Researcher: The target is a type II toxin-antitoxin system RelE/ParE family toxin from Pseudomonadota.

Target sequence: MGTKPEVTRRLLVSESAEEDLRSISRYIATESDRATADAIRTGIISHCRRLADLPGTLGTERAELSPGLRSTPHKNYVMYFRYSGDRVEIVNVLDAHRDVAAHFSPQDDNG

Starting nanobody sequence: QVQLQESGGGLVQPGGSLRLSCAASGTIVDEVTMGWYRQAPGKERELVASISSRGRIKYAESVEGRFTISRDNVKNTLYLQMNSLKPEDTAMYYCRDEFYGSWGQGTQVTVSS

Predicted starting complex, target first:
Amino acid sequence: MGTKPEVTRRLLVSESAEEDLRSISRYIATESDRATADAIRTGIISHCRRLADLPGTLGTERAELSPGLRSTPHKNYVMYFRYSGDRVEIVNVLDAHRDVAAHFSPQDDNG
Amino acid sequence: QVQLQESGGGLVQPGGSLRLSCAASGTIVDEVTMGWYRQAPGKERELVASISSRGRIKYAESVEGRFTISRDNVKNTLYLQMNSLKPEDTAMYYCRDEFYGSWGQGTQVTVSS
Repeated sequence: MGTKPEVTRRLLVSESAEEDLRSISRYIATESDRATADAIRTGIISHCRRLADLPGTLGTERAELSPGLRSTPHKNYVMYFRYSGDRVEIVNVLDAHRDVAAHFSPQDDNG
Repeated sequence: QVQLQESGGGLVQPGGSLRLSCAASGTIVDEVTMGWYRQAPGKERELVASISSRGRIKYAESVEGRFTISRDNVKNTLYLQMNSLKPEDTAMYYCRDEFYGSWGQGTQVTVSS
């Protein structure tokens, strides 16, 4: 037998997370410049990839926001994710100062 | 580094068909949302079709029923089957990775009457 394979997971990037990245990139490009926006986006993406590549369970449990949800900070942003089998779902990337409770509230008025 | 290479464009008569391909590297086509965009001369680039990581598909109204987006996860390749082509489909077609924000170089589709 060869060496024991390292535990790696695949990403599953949600449409919401992609929208979040577009908004962040657009905001930074407007408020600063394209180079800064690109660097920030690259850093966030690299951190998302590390969540899938590193062994164990990372980040902080946030079950109070949504079942199975976890979070990890990266600079002015917080990455929200879930482990699901051999995948890491990237759920959202939100500003660290945002009211996240409202964002993850159930839409449970009638259904 | 994400690299996206489109192919399959060309000159075709109205009513004809083409199949576009986008070979991807540095990204995995079923981990992210992949999209096809097009840009006609003098117009803005517009979304034509997209397929999300979970397989949800969207089409522009102008192409729905005529175009089909799909992917081959083994070949890591995105496709756009274009049927019943019209002169107004003439454009440069681009593949995009929506997570990384990367674009391909584009492939020209020309539908001549």

Modeller: Every structure and binding outcome discussed here is a computational prediction, not a measurement.

Researcher: Numbering each chain sequentially, what does Y100F do in the nanobody's CDR3?

Modeller: It ranks far worse than the starting design, which remains the running best. Tyr100 rests against the target's Ile45, and Phe100 does the same. The change removes only a hydroxyl, and the contacts don't explain so large a drop.

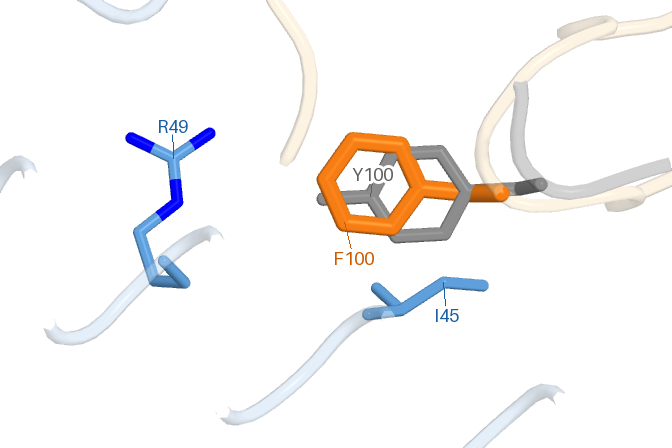
Y100F near target Ile45 and Arg49, with the old side chain gray, the new one orange and target residues blue. Only one of the repeated predictions is pictured each time, with dashes for its possible hydrogen bonds; the text goes by what most predictions agree on, which may be fewer bonds.

Researcher: What about F99W, next door?

Modeller: That variant comes out ahead in the prediction and becomes the running best. Phe99 sits against the target's Val13, Glu18, Leu21, Ile45 and Cys48, with its backbone hydrogen-bonded to Arg41. Trp99 keeps all of this and also reaches Ala17, so the larger ring may fill this mostly nonpolar pocket more fully. Elsewhere, the binder's Ser53 now touches target Leu12, and Tyr100 gains a backbone hydrogen bond to target Arg41.

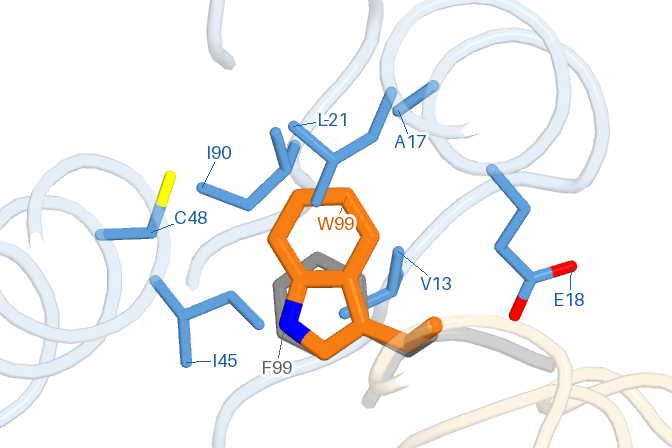
F99W among target Val13, Ala17, Glu18, Leu21, Ile45, Cys48 and Ile90.

Researcher: And W99R at the same position?

Modeller: It ranks far worse than the running best, and the prediction finds no reliable way to place the binder. Arginine could in principle pair with the target's Glu18, but it probably brings a charge among Val13, Leu21 and Ile45 while giving up the ring that covers them.

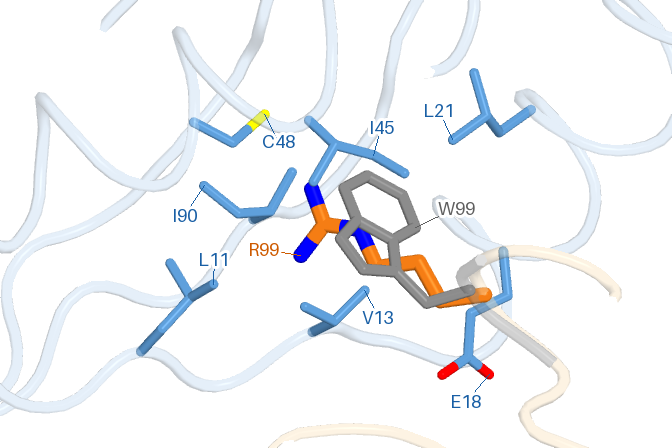
W99R laid onto the earlier design's pose, with target Val13, Glu18, Leu21, Ile45 and Cys48.

Researcher: How does T33K fare in CDR1?

Modeller: It falls far behind in the prediction. Thr33 hydrogen-bonds to the target's Glu18 through both its backbone and its side chain, whereas with Lys33 the binding pose is uncertain. A positive charge looks attractive beside a glutamate, but lysine is likely too long to reproduce that close arrangement.

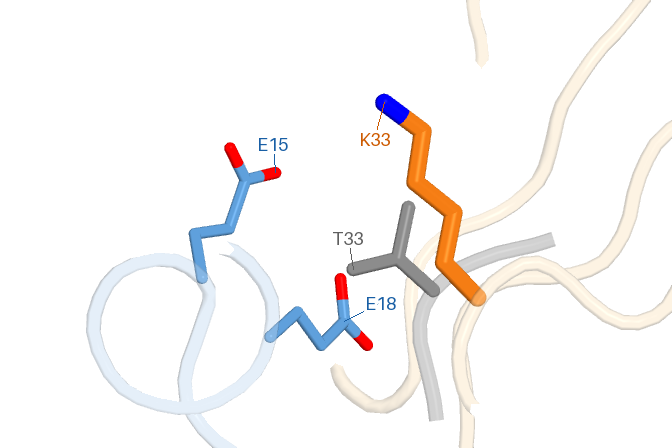
T33K beside target Glu15 and Glu18.

Researcher: Suppose T33R and W99L go in together.

Modeller: The pair ranks far worse, with no dependable pose. Arginine replaces the short threonine that holds target Glu18, and leucine, though nonpolar, offers the pocket much less surface than tryptophan. Either could be responsible, and this variant can't separate them.

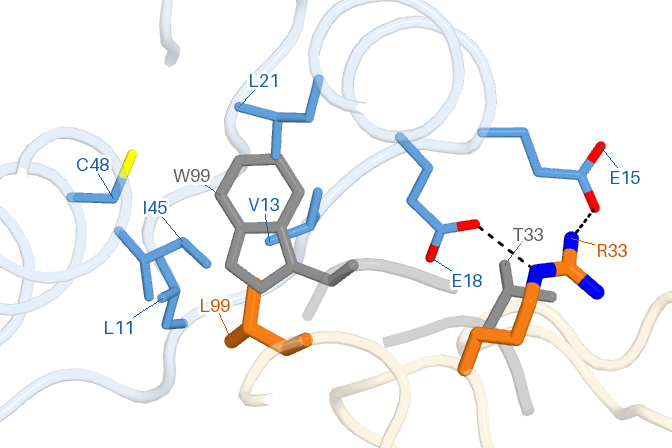
T33R and W99L with target Val13, Glu15, Glu18, Leu21, Ile45 and Cys48.

Researcher: What happens with W99Y?

Modeller: This variant comes out far behind, and the complex can't be placed with confidence. Both phenylalanine and tryptophan settle against the target's Leu21, Ile45 and Cys48, so an aromatic ring alone is evidently not enough. Tyrosine's hydroxyl may point into nonpolar surroundings where it finds no hydrogen-bond partner.

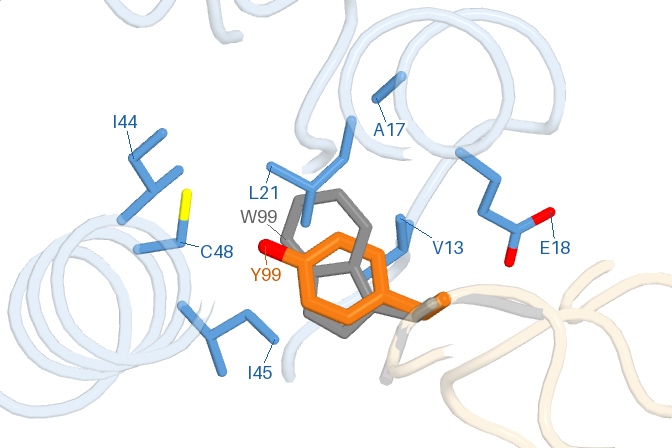
W99Y laid onto the earlier design's pose, with target Val13, Ala17, Leu21, Ile44, Ile45 and Cys48.

Researcher: Back in CDR1, what does E31D do?

Modeller: It ranks far worse. Glu31 lies against the target's Leu11, makes a backbone-to-backbone hydrogen bond with Val13 and forms a salt bridge with Arg49. Asp31 leaves the pose unresolved. It has the same charge but is one carbon shorter, so it may be unable to reach Arg49 while the backbone stays paired with the target's strand.

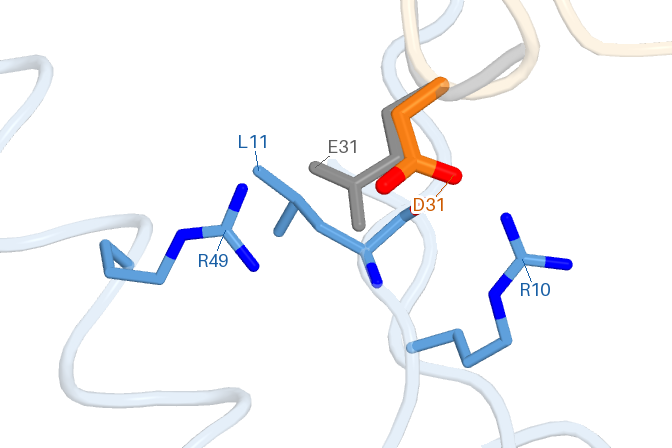
E31D laid onto the earlier design's pose, with target Arg10, Leu11 and Arg49.

Researcher: How about R54L in CDR2, combined with W99K?

Modeller: Together they land far behind the running best and give no trustworthy pose. Arg54 leans on the target's Leu12 and forms a salt bridge with Glu89, which leucine cannot do. Lys99 would put a charge into the nonpolar pocket, much as arginine would. That might suffice for the drop, so the cost of R54L itself is unknown.

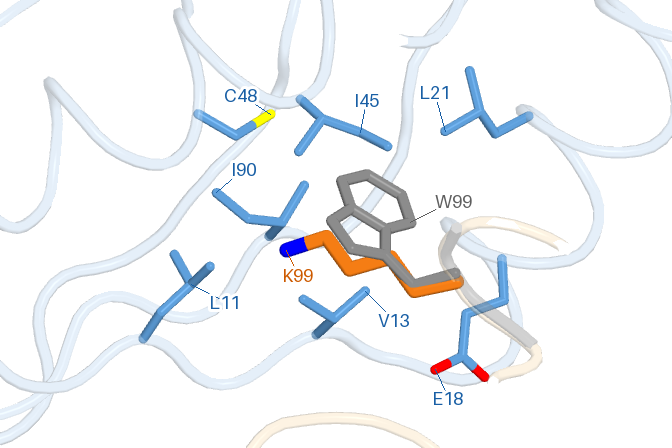
W99K laid onto the earlier design's pose, with target Val13, Glu18, Leu21, Ile45 and Cys48.

Researcher: And T33L with S52W?

Modeller: That variant ranks far worse, and its placement is unclear. Leu33 lacks the hydroxyl that Thr33 offers to target Glu18. In CDR2, the small Ser52 sits against target Glu15, where tryptophan may not fit. Lost hydrogen bonding and crowding are both plausible, but neither change is isolated.

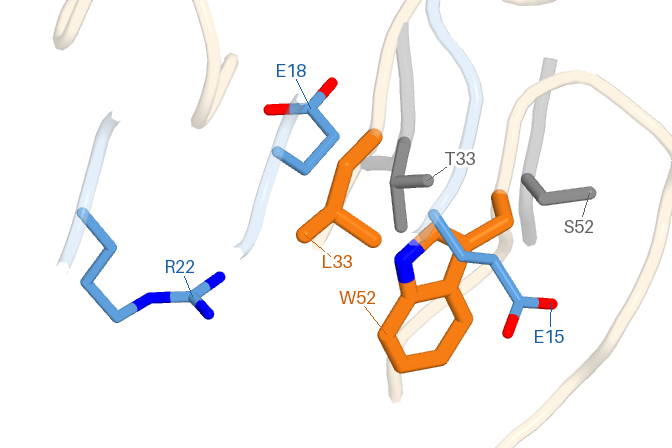
T33L and S52W near target Glu15, Glu18 and Arg22.

Researcher: What comes of I28V, in CDR1?

Modeller: It ranks better, and Val28 joins Trp99 in the running best. Ile28 only grazes the target's Arg10 and Arg49, and Val28 just brushes Arg10. Such faint contacts don't account for the gain. The smaller side chain might help the loop settle, but that is a guess.

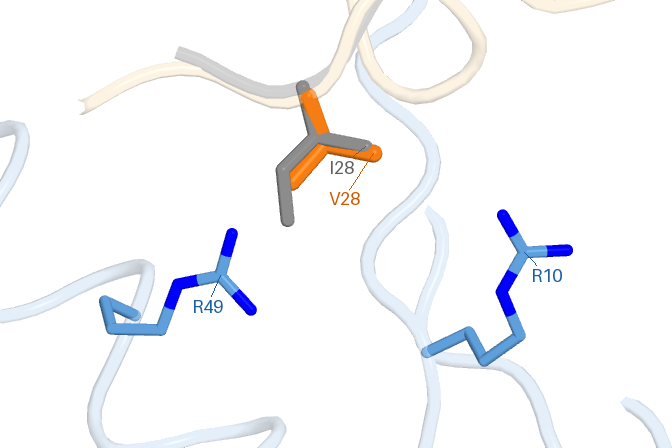
I28V near target Arg10 and Arg49.

Researcher: With Val28 in place, what does the reversal W99F do?

Modeller: It comes out about level, so the running best keeps tryptophan. Phe99 fills the same pocket and holds the backbone bond to target Arg41, but no longer reaches Ala17. The binder also loses Ser53's contact with Leu12 and Tyr100's bond to Arg41, and its Arg96 comes close to the like-charged Arg41. These shifts cost nothing evident, so tryptophan's earlier advantage may be modest or depend on the surrounding sequence.

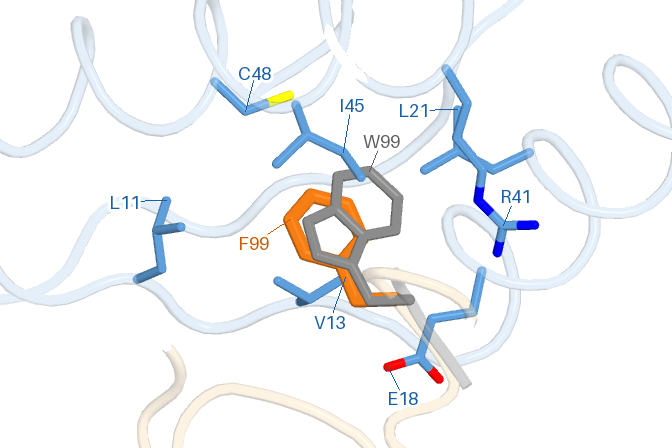
W99F among target Val13, Glu18, Leu21, Arg41, Ile45 and Cys48.

Researcher: What about R96K and E98F together in CDR3?

Modeller: The pair comes out ahead, and both changes are carried forward. Before, the binder's Glu98 forms a salt bridge with target Arg22, while its Arg96 sits near that same positive charge. Afterwards, Lys96 has no consistent contact with the target, and Phe98 lies against Glu18. Relief of the repulsion, the new ring contact or both may outweigh the lost salt bridge, but neither change can take the credit alone.

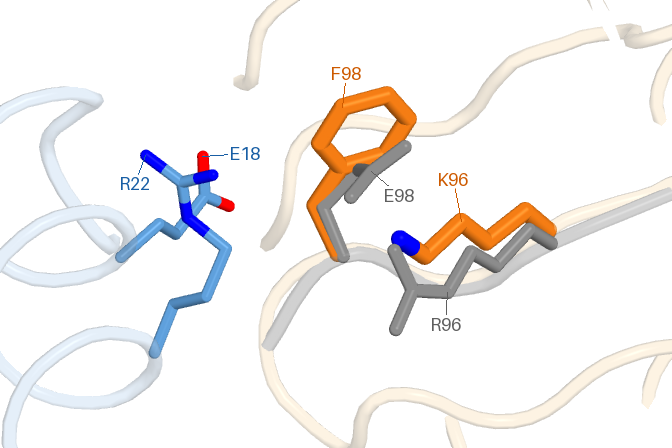
R96K and E98F near target Glu18 and Arg22.

Researcher: How does S52R do on that new running best?

Modeller: Far worse is how it ranks, with no convincing pose. Ser52 touches the target's Glu15, so arginine might seem a natural partner. However, the binder's Arg56 already pairs with that glutamate, and another long, positive side chain probably crowds the spot.

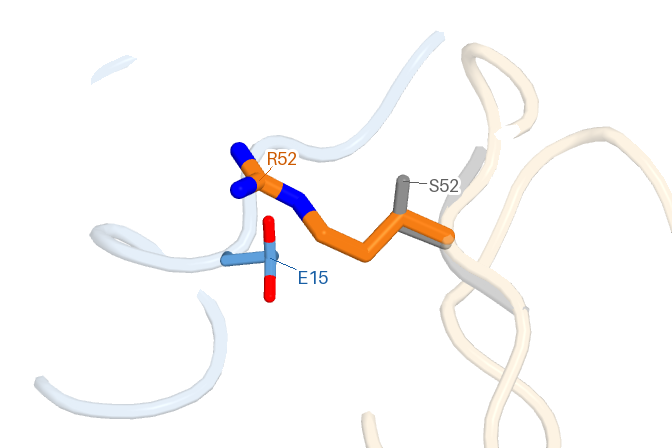
S52R laid onto the earlier design's pose, beside target Glu15.

Researcher: What does Y100F do in the present sequence?

Modeller: This time it ranks about the same, and Tyr100 stays. Both residues touch target Ile45 and make a backbone hydrogen bond to Arg41, neither of which needs the hydroxyl. The same change is very costly in the starting design, so the changes adopted since may make the interface more tolerant here.

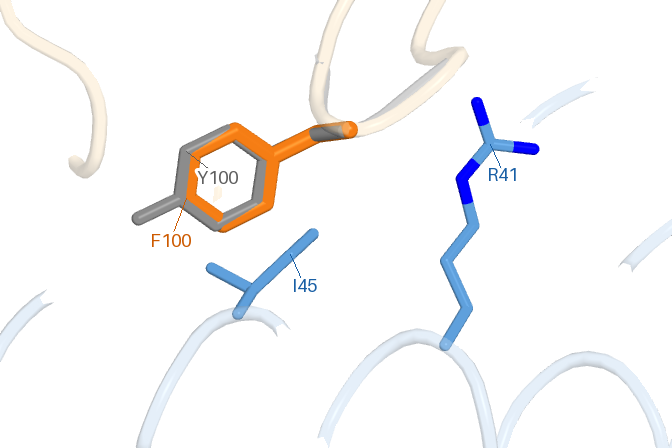
Y100F beside target Arg41 and Ile45.

Researcher: And E31F?

Modeller: The prediction puts it far behind. Phe31 keeps the backbone bond to target Val13 and spreads over Arg10, Leu11 and Leu12, but the salt bridge to Arg49 is gone. The binder's Ser53 and Arg54 also lose touch with Leu12. Taken with the aspartate result, this suggests the position needs both glutamate's charge and its reach.

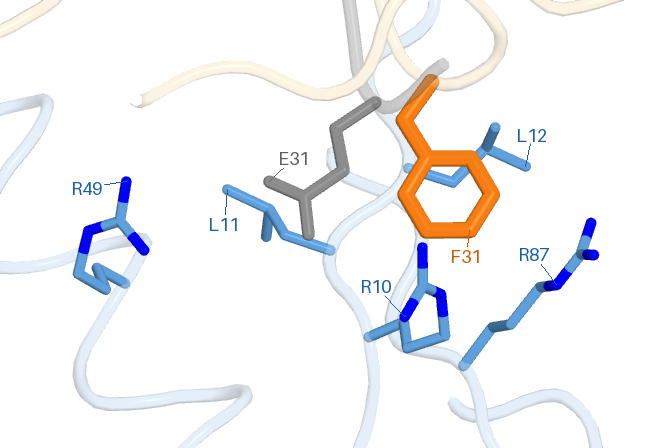
E31F with target Arg10, Leu11, Leu12, Arg49 and Arg87.

Researcher: What does S52T give?

Modeller: It ties, roughly, with the running best and isn't adopted. Thr52 rests on the target's Glu15 just as serine does, so there seems to be room for an extra methyl group but no benefit from it.

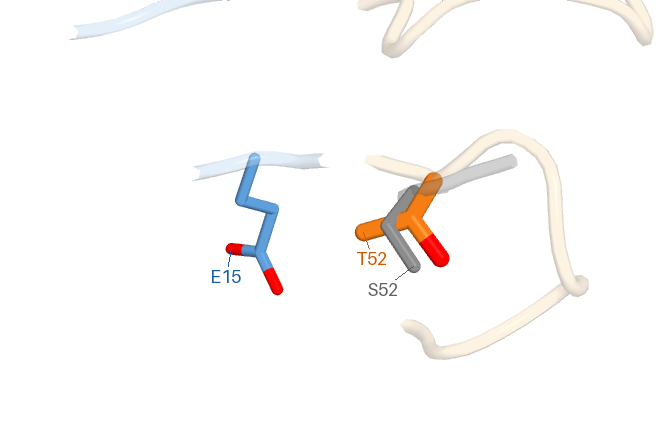
S52T beside target Glu15.

Researcher: And S52A?

Modeller: The ranking is essentially unchanged, and Ser52 stays. Alanine keeps the contact with target Glu15 without a hydroxyl. Alongside the threonine and arginine results, this suggests that small size matters more here than hydrogen bonding.

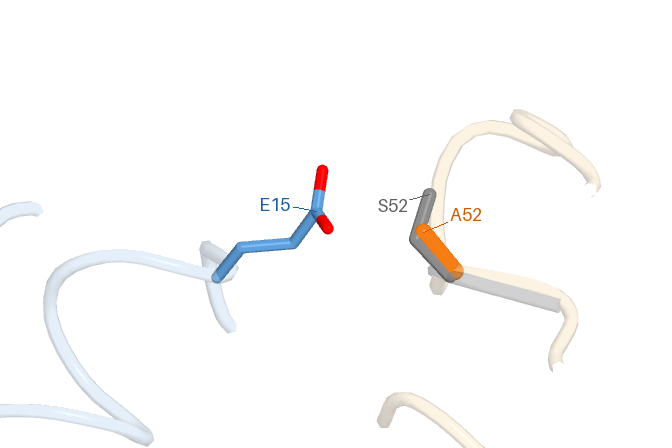
S52A beside target Glu15.

Researcher: Which design is best overall?

Modeller: The one carrying I28V, R96K, E98F and F99W. It ranks far better than the starting design, and its interface is predicted with confidence.

Final sequence: QVQLQESGGGLVQPGGSLRLSCAASGTVVDEVTMGWYRQAPGKERELVASISSRGRIKYAESVEGRFTISRDNVKNTLYLQMNSLKPEDTAMYYCKDFWYGSWGQGTQVTVSS

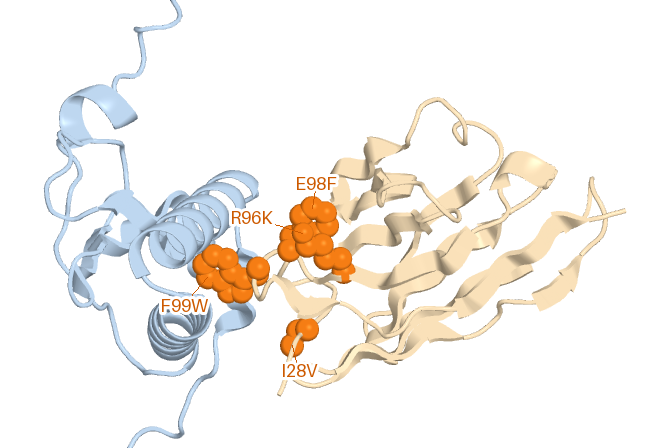
The final complex, with the target pale blue, the binder pale orange and the side chains that differ from the start as orange spheres.

Researcher: So what does this target want from a binder?

Modeller: The predictions favor tryptophan or phenylalanine at binder position 99, in the pocket lined by target Val13, Leu21, Ile45 and Cys48. Beside it, an aromatic residue at 100 covers Ile45, and the backbone of both positions bonds to Arg41. Lys96 with Phe98 is favored as a pair, as is valine at 28 on the rim.

In CDR1, they favor Glu31 reaching target Arg49 while its backbone pairs with Val13, and the short, polar Thr33 holding Glu18. In CDR2, position 52 does well with serine, threonine or alanine. The best design also keeps salt bridges from binder Asp30, Arg54 and Arg56 to target Arg10, Glu89 and Glu15 respectively, though none is tested on its own.

The predictions disfavor a charge or a tyrosine hydroxyl at 99, a shorter acid or an aromatic ring at 31, and long positive side chains at 33 or 52, even with target glutamates close by.